Shaping a nanobody against a DUF4279 protein

The target is a DUF4279 domain-containing protein from Gammaproteobacteria.

Target sequence: MSPSEFVVSLRIKHPTHTHHSIVQSMGMTPKFSYSVGSPRATPKGRPLEGVYKNSYCSFTLLEKQGGDFVDGIKKIFVLLESHKEYFRLLTSEGGKTELFVGVFADGTVGFSLGVEEMRALADLSLELSVEVYNEEPS

Starting nanobody, numbered sequentially along the chain: QVQLQESGGGLVQAGGSLRLSCAVSGITLSNIPVYWYRQAPGKQRELVAIIIPDGYTSYADSAKGRFTISRDNTKNTVYLQMDNLKPEDTAVYYCNAAYDLESYWGQGTQVTVSS

This is the structural model for those sequences.
């Protein structure tokens, strides 16, 4: 049975701040981004109808790796503390800041966040999203 | 190496004004958010004001209407203009820059407001 692997991203949405402002404020290169009011397109650039209702930025915090997922998340909380007031500003204005976890599973996978980890998410104004991907049948 | 240097603190009578400066070296200021904090003796450090790259600003309730944060990108400096100062504003004021999961602090500048 293969060990589970995971990736962690910070995702930011905002109804008025541009993707440029978010990128500069984070000081990080996004994996994917778009600005509110820009024409919608697929990730490969094919046009869609309408405009985006929010700006969006996705930043990779942990590249795909194995190991102790919860320990990795705790280290991320420490690192994200430097942006805590920025996240509070964004969410107070109707934005959303979210920690996204992609889990690459081959079989049963699970993890637990304790009360302190849940408190840290709340203190950082972070929502948590988890998606589980099956890599392949064995 | 990123360095922040506060200046402009001092002794002032209540109702007076001071302008604090945060000079930044080692990085282009226009690309990062900057925060002003203060810490009075025996109290926890508290956020006072925020400015982010696109010019958005935010203030703590205690500072609204009296303090103004601004930025001069040609001098790579952030300012905190403090008007109508009160004894409760007495504290060490710190500037803080945070980006790319790093945090940089100045050494602080003392502001003392006498009645």
């Amino acid at each position: 049975m293969s060990p589970s692997e995971f990736v962690v991203s910070l995702r930011i949405k905002h109804p008025t701040h541009t993707h440029h402002s978010i990128v500069q404020s984070m000081g990080m290169t996004p994996k994917f981004s778009y600005s509110v009011g820009s024409p919608r397109a697929t990730p490969k650039g094919r046009p869609l109808e309408g405009v985006y209702k929010n700006s969006y930025c996705s930043f990779t915090l942990l590249e795909k790796q194995g190991g102790d997922f919860v320990d990795g998340i705790k280290k991320i909380f420490v690192l994200l503390e430097s942006h805590k007031e920025y996240f509070r500003l964004l969410t107070s204005e109707g934005g959303k800041t979210e920690l996204f976890v992609g889990v690459f599973a081959d079989g049963t996978v699970g993890f637990s966040l304790g009360v302190e980890e849940m408190r840290a998410l709340a203190d950082l104004s972070l929502e948590l999203s988890v998606e589980v991907y099956n890599e392949e049948p064995s | 190496q990123v360095q922040l240097q506060e200046s402009g603190g001092g002794l002032v009578q209540a109702g007076g004004s001071l302008r604090l400066s945060c000079a930044v070296s080692g990085i282009t200021l226009s690309n990062i958010p900057v925060y002003w904090y203060r810490q009075a003796p025996g109290k926890q450090r508290e956020l006072v004001a925020i400015i982010i790259p696109d010019g958005y600003t935010s203030y703590a309730d205690s500072a609204k209407g009296r303090f103004t944060i601004s930025r001069d990108n040609t001098k790579n400096t952030v300012y905190l203009q403090m008007d109508n100062l009160k004894p409760e504003d007495t504290a060490v004021y710190y500037c803080n820059a945070a980006y790319d999961l790093e945090s940089y602090w100045g050494q602080g500048t003392q502001v003392t407001v006498s009645s």

All structures and outcomes here are computed predictions, and none has been checked by experiment.

What happens when the nanobody's aspartate 100, in CDR3, is mutated to asparagine?

Result: The mutation is predicted to stabilize the complex, and this variant becomes the parent sequence. Both residues form the same backbone-to-backbone hydrogen bond with the target's Met26, so the contacts do not explain the gain. Removing a negative charge from the interface may help.

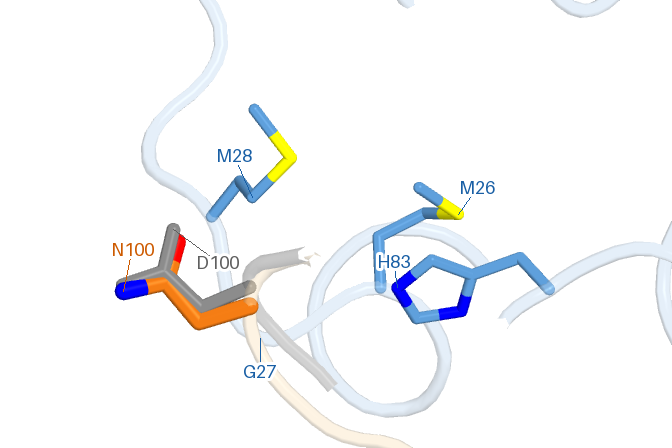
Aspartate 100 to asparagine near Met26 and His83, with the old side chain gray, the new one orange and target residues blue. Here and below, any dashes link polar atoms that lie close in one sampled model; the description keeps to bonds found in a majority of the models.

What about serine 103 to glutamate, also in CDR3?

Result: A large predicted loss. Ser103 rests against the target's Ser82, whereas the variant cannot be placed reliably on the target. A long, charged side chain may not fit where a small, neutral one does.

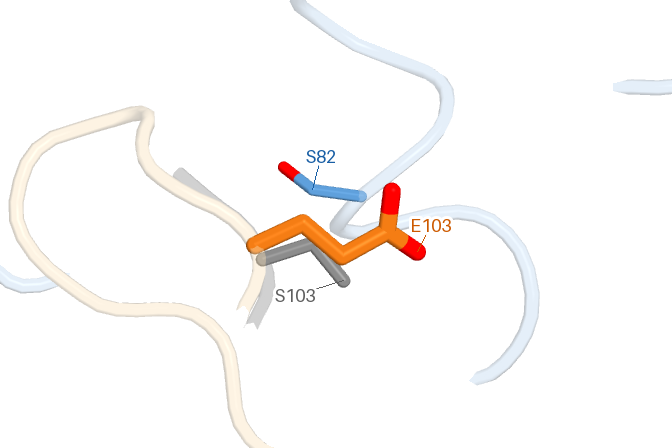
Serine 103 to glutamate by the target's Ser82, overlaid on the parent's pose.

How does tyrosine 99 to phenylalanine in CDR3 fare?

Result: It is predicted to be harmless but no better, so Tyr99 stays. Either ring lies against the target's Gly27, suggesting that the hydroxyl is dispensable. Elsewhere, the binder's Asn100 gains contact with the target's Met28, while its Tyr56 loses contact with Leu89 and Glu93.

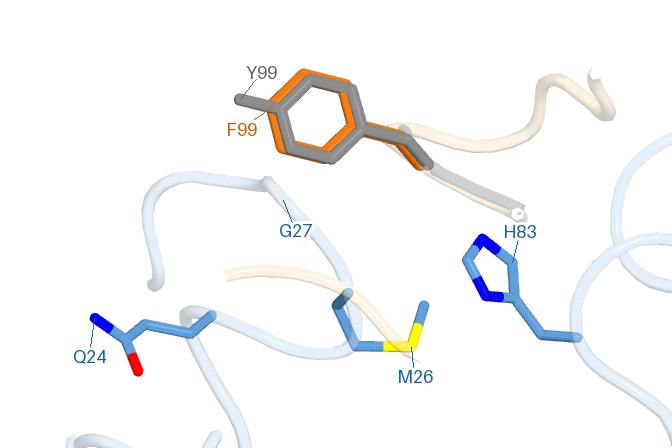
Tyrosine 99 to phenylalanine near the target's Met26 and Gly27.

What does changing CDR3's alanine 98 to leucine do?

Result: Predicted binding is much weaker. Ala98 sets its methyl group against the target's Ser82, and with leucine no convincing binding mode emerges. The space is probably too tight for a branched side chain.

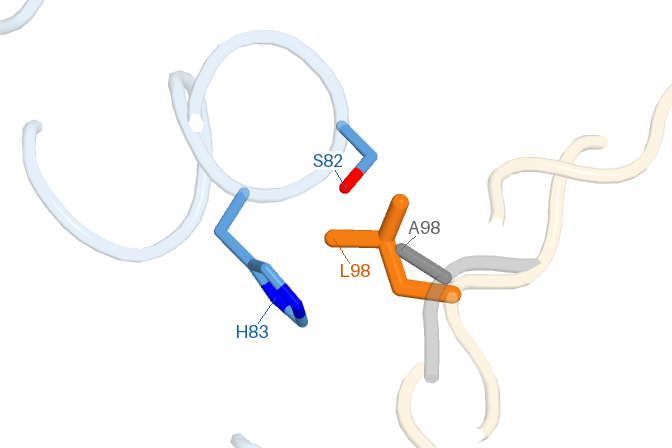
Alanine 98 to leucine by the target's Ser82 and His83, overlaid on the parent's pose.

What follows from isoleucine 50 to asparagine in CDR2?

Result: The variant ranks far lower, and its position on the target becomes uncertain. Ile50 lies against the target's Glu85. Although glutamate ends in a charge, its stem is hydrocarbon, which a nonpolar side chain plausibly covers better than a small amide.

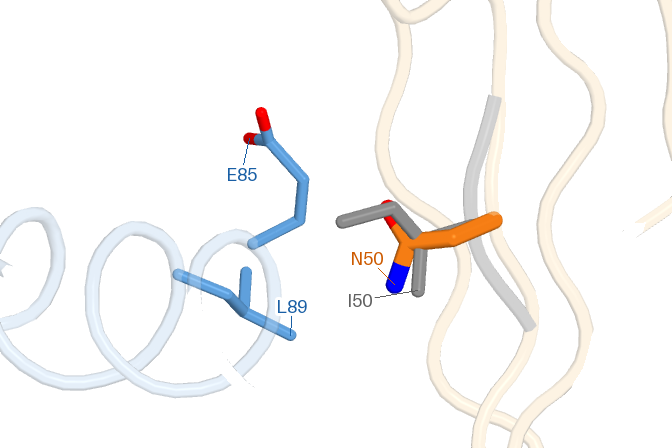
Isoleucine 50 to asparagine near the target's Glu85 and Leu89, overlaid on the parent's pose.

How do serine 58 to threonine, alanine 98 to tyrosine and tyrosine 99 to arginine work together?

Result: They are predicted to destabilize the complex severely, leaving no dependable arrangement. In the parent, Ser58 in CDR2 grazes the target's Leu89, while Ala98 and Tyr99 meet Ser82 and Gly27. Crowding at 98 would echo the leucine variant, but no single mutation can be blamed.

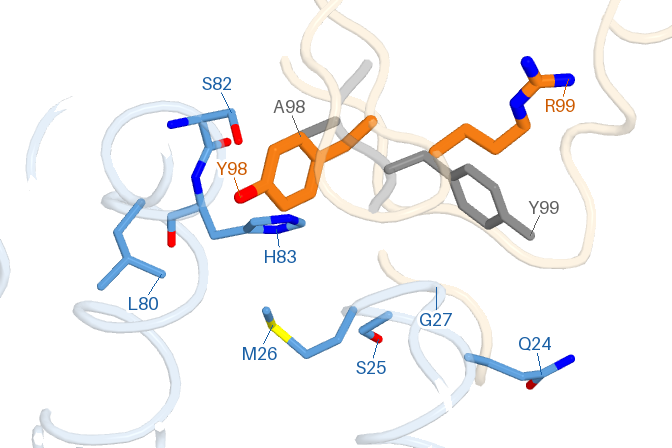
Alanine 98 to tyrosine and tyrosine 99 to arginine near the target's Gly27 and Ser82, overlaid on the parent's pose.

What if asparagine 31 to alanine and tyrosine 35 to tryptophan, both in CDR1, join asparagine 100 to tyrosine?

Result: The set is predicted to be very harmful, and no clear complex forms in the model. The parent's Asn31 only brushes the target's Gln24, Tyr35 leans on Glu85, and Asn100 bonds to Met26. Either larger side chain could disturb the fit.

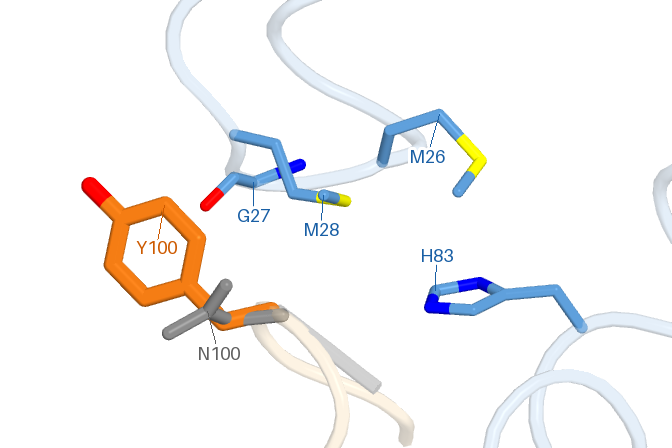
Asparagine 100 to tyrosine near the target's Met26 and Met28, overlaid on the parent's pose.

What comes of tyrosine 35 to isoleucine, isoleucine 52 to leucine and proline 53 to leucine?

Result: Predicted binding is far weaker, with no settled orientation. Besides Tyr35's contact with the target's Glu85, the parent has CDR2's Ile52 against Tyr86, and Pro53 against Gln24 and Ser25. Losing the aromatic ring or the loop-stiffening proline could be responsible.

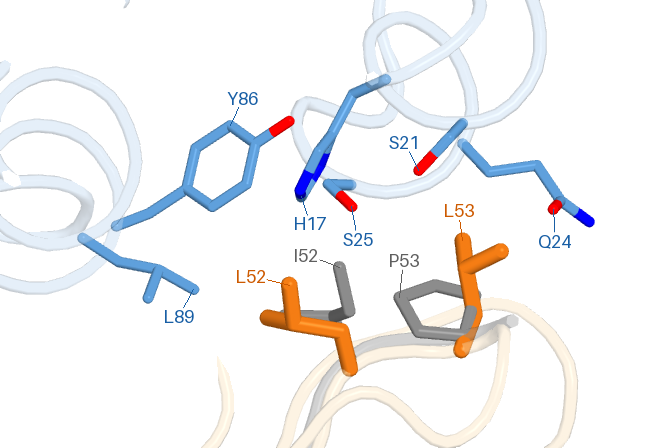
Isoleucine 52 to leucine and proline 53 to leucine near the target's Gln24, Ser25 and Tyr86, overlaid on the parent's pose.

How about tyrosine 56 to asparagine, alanine 98 to asparagine and serine 103 to threonine?

Result: This variant ranks much lower and cannot be docked with confidence. Tyr56 in CDR2 normally covers the target's Leu89 and Glu93 and hydrogen-bonds to the latter, a reach asparagine probably lacks. The other mutations both add bulk beside the target's Ser82, so the causes remain entangled.

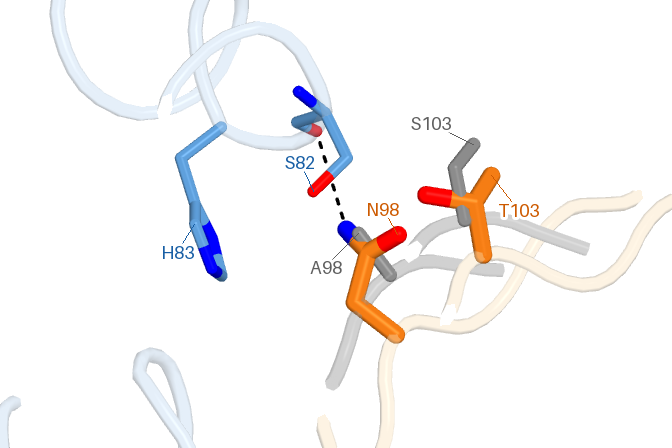
Alanine 98 to asparagine and serine 103 to threonine by the target's Ser82 and His83.

What is the effect of proline 53 to serine, tyrosine 56 to asparagine and glutamate 102 to lysine?

Result: A steep predicted loss, with the binding mode unresolved. The variant gives up the proline facing the target's Gln24 and Ser25 and the tyrosine facing Leu89 and Glu93. It also reverses the charge of CDR3's Glu102, which scarcely reaches the target's Ser82. Any of these might contribute.

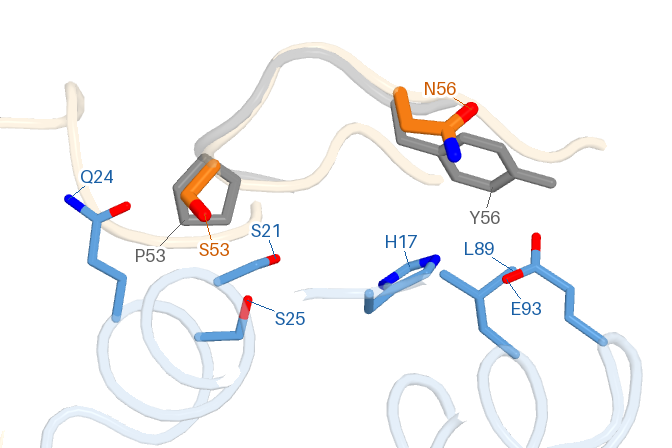
Tyrosine 56 to asparagine and proline 53 to serine near the target's Ser25, Leu89 and Glu93, overlaid on the parent's pose.

What happens with proline 33 to isoleucine, isoleucine 52 to leucine and aspartate 54 to serine?

Result: Predicted binding is much stronger, and this variant becomes the parent sequence. In CDR1, Ile33 keeps proline's contact with the target's Ser25 and adds Tyr86. Leu52 retains Tyr86 and extends to Leu89. Ser54 gives up aspartate's hydrogen bond to the target's Ser21, only skimming that residue and Gln24.

Elsewhere, the binder's Tyr35 gains a hydrogen bond to the backbone of the target's Ser82, and its Ser58 settles against Leu89. The binder's Leu101 reaches the target's Leu80 but loses a backbone hydrogen bond with His83. Better nonpolar coverage around Tyr86 and Leu89 plausibly outweighs the lost bonds, though the credit belongs to the set. Leu52 also appeared in an earlier losing combination, which shows how little a grouped result says about one mutation.

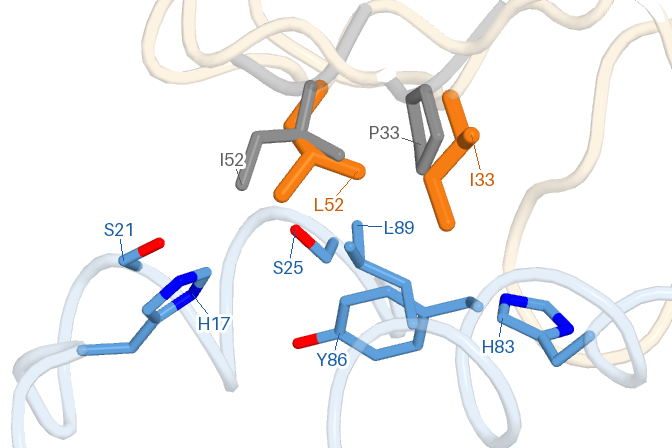
Isoleucine 52 to leucine and proline 33 to isoleucine near the target's Ser25, Tyr86 and Leu89.

How does the new parent respond to asparagine 31 to threonine, isoleucine 50 to arginine and serine 54 to asparagine?

Result: The mutations are predicted to destabilize the complex greatly, and its geometry becomes unclear. Asn31 and Ser54 make only glancing contacts, but Ile50 lies against the target's Glu85 and Leu89. A long, charged arginine in that spot is the likeliest cause, though it is not tested alone.

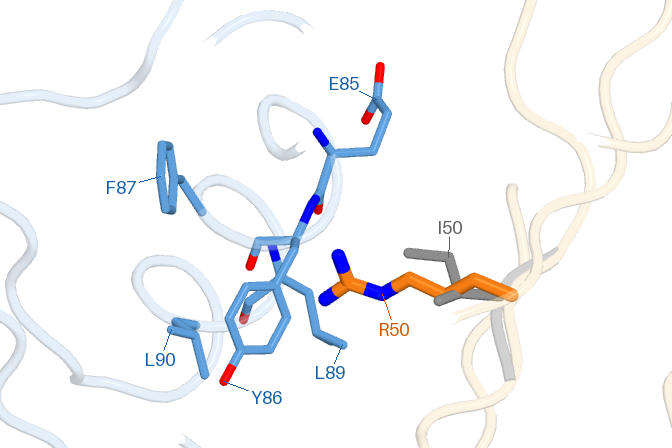
Isoleucine 50 to arginine near the target's Glu85, Tyr86 and Leu89, overlaid on the parent's pose.

What about isoleucine 50 to valine, leucine 52 to tryptophan and leucine 101 to tyrosine?

Result: The variant ranks far below the parent and finds no trustworthy placement. Leu101 in CDR3 nestles among the target's Met28, Leu79 and Leu80, while Ile50 and Leu52 share Leu89. Large rings may overfill these sites, and valine may leave a gap.

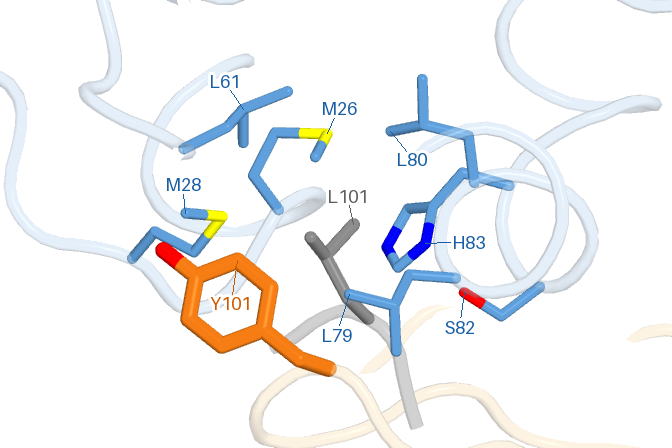
Leucine 101 to tyrosine near the target's Met28, Leu79 and Leu80, overlaid on the parent's pose.

What does isoleucine 32 to alanine in CDR1 do?

Result: Predicted binding is essentially unchanged, and the parent is kept. Neither side chain touches the target consistently, which probably explains the tolerance.

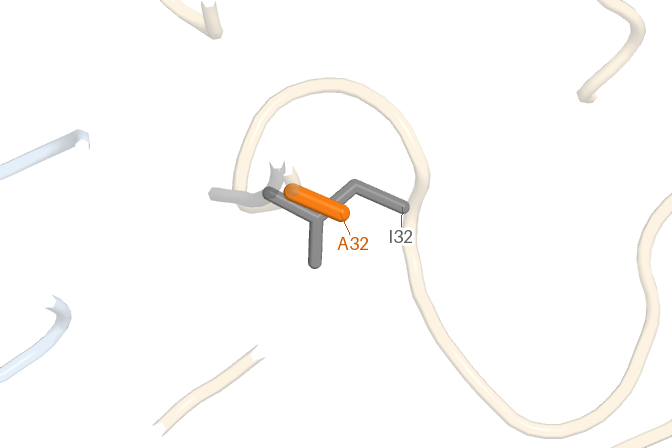
Isoleucine 32 to alanine, with no target residue near enough to draw.

How does tyrosine 99 to asparagine fare?

Result: It is predicted to be very harmful. Tyr99 covers the target's Gly27, and without it the model cannot position the nanobody reliably. Since phenylalanine is tolerated in the earlier parent, the ring seems to be what matters. Glycine has no side chain, so a flat ring can lie close to its backbone.

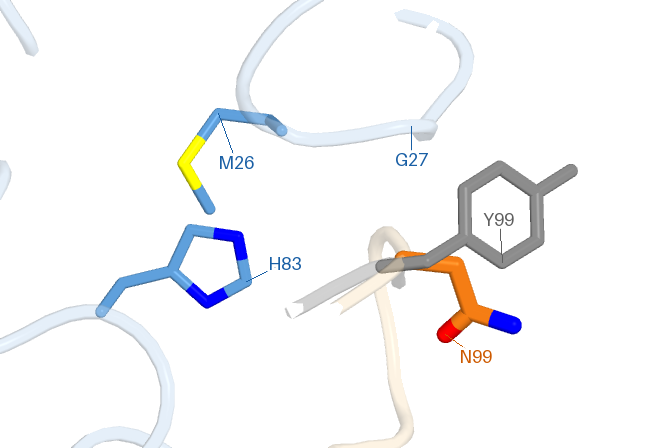
Tyrosine 99 to asparagine near the target's Met26 and Gly27, overlaid on the parent's pose.

What follows from serine 58 to valine?

Result: A predicted loss. Valine touches the target's Leu89 as serine does, but the binder's Ile50 loses its contact with that leucine. The branched side chain may crowd out its neighbor, so a more hydrophobic residue need not improve packing.

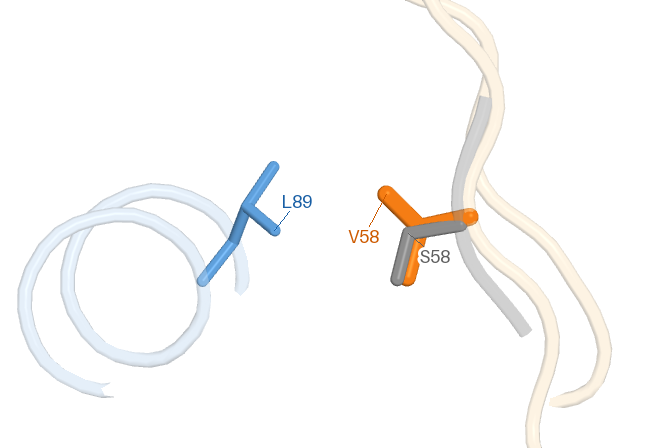
Serine 58 to valine beside the target's Leu89.

What is the effect of serine 30 to threonine in CDR1?

Result: The variant ranks about level with the parent, which stays. Ser30 has a backbone hydrogen bond with the target's Gln24, whereas threonine makes only faint contact. That bond apparently contributes little.

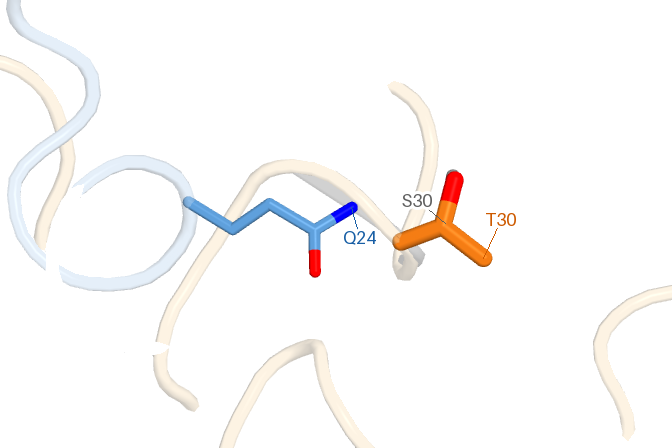
Serine 30 to threonine beside the target's Gln24.

What happens with isoleucine 50 to phenylalanine?

Result: Predicted binding is weaker. The ring keeps the target's Glu85 and Leu89 and adds Tyr86, but the binder's Leu52 and Ser58 lose Leu89, and its Tyr56 no longer lies snugly against Glu93. The extra bulk seems to cost its neighbors more than it gains.

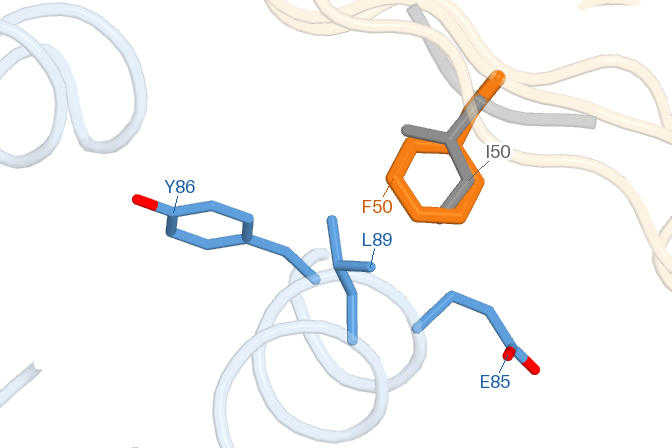
Isoleucine 50 to phenylalanine near the target's Glu85, Tyr86 and Leu89.

The best design carries proline 33 to isoleucine, isoleucine 52 to leucine, aspartate 54 to serine and aspartate 100 to asparagine. It ranks far above the starting nanobody, and its interface is modelled with confidence.

Final sequence: QVQLQESGGGLVQAGGSLRLSCAVSGITLSNIIVYWYRQAPGKQRELVAIILPSGYTSYADSAKGRFTISRDNTKNTVYLQMDNLKPEDTAVYYCNAAYNLESYWGQGTQVTVSS

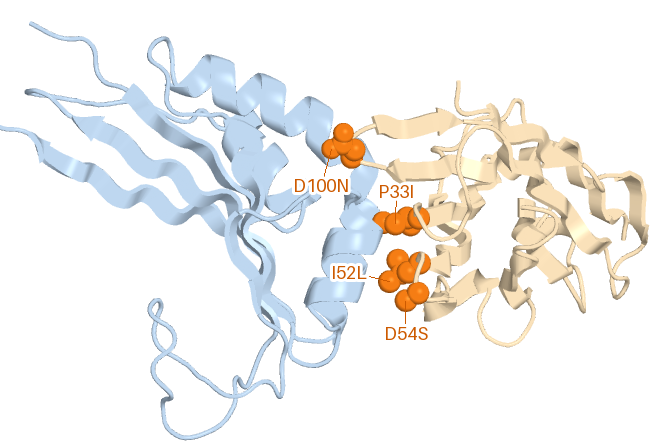
The final complex, with the target pale blue, the nanobody pale orange and the mutated side chains as orange spheres.

The predictions favor a binder that covers the target's helical surface at Glu85, Tyr86 and Leu89 with medium-sized aliphatic side chains: Ile33, Ile50 and Leu52. Around them, the best design keeps Tyr35 bonded to the target's Ser82 backbone, Tyr56 bonded to Glu93, and Pro53 against Gln24 and Ser25, although these three are only ever changed in combinations. In CDR3, the predictions favor an aromatic ring at 99 over the target's Gly27 and asparagine over aspartate at 100, with Leu101 retained against the target's Met28, Leu79 and Leu80.

Small residues are preferred at binder positions 98 and 103, facing the target's Ser82, and serine is preferred to valine at 58. The changes to avoid are added bulk at those tight spots, a polar or oversized residue at 50, and removal of the ring at 99.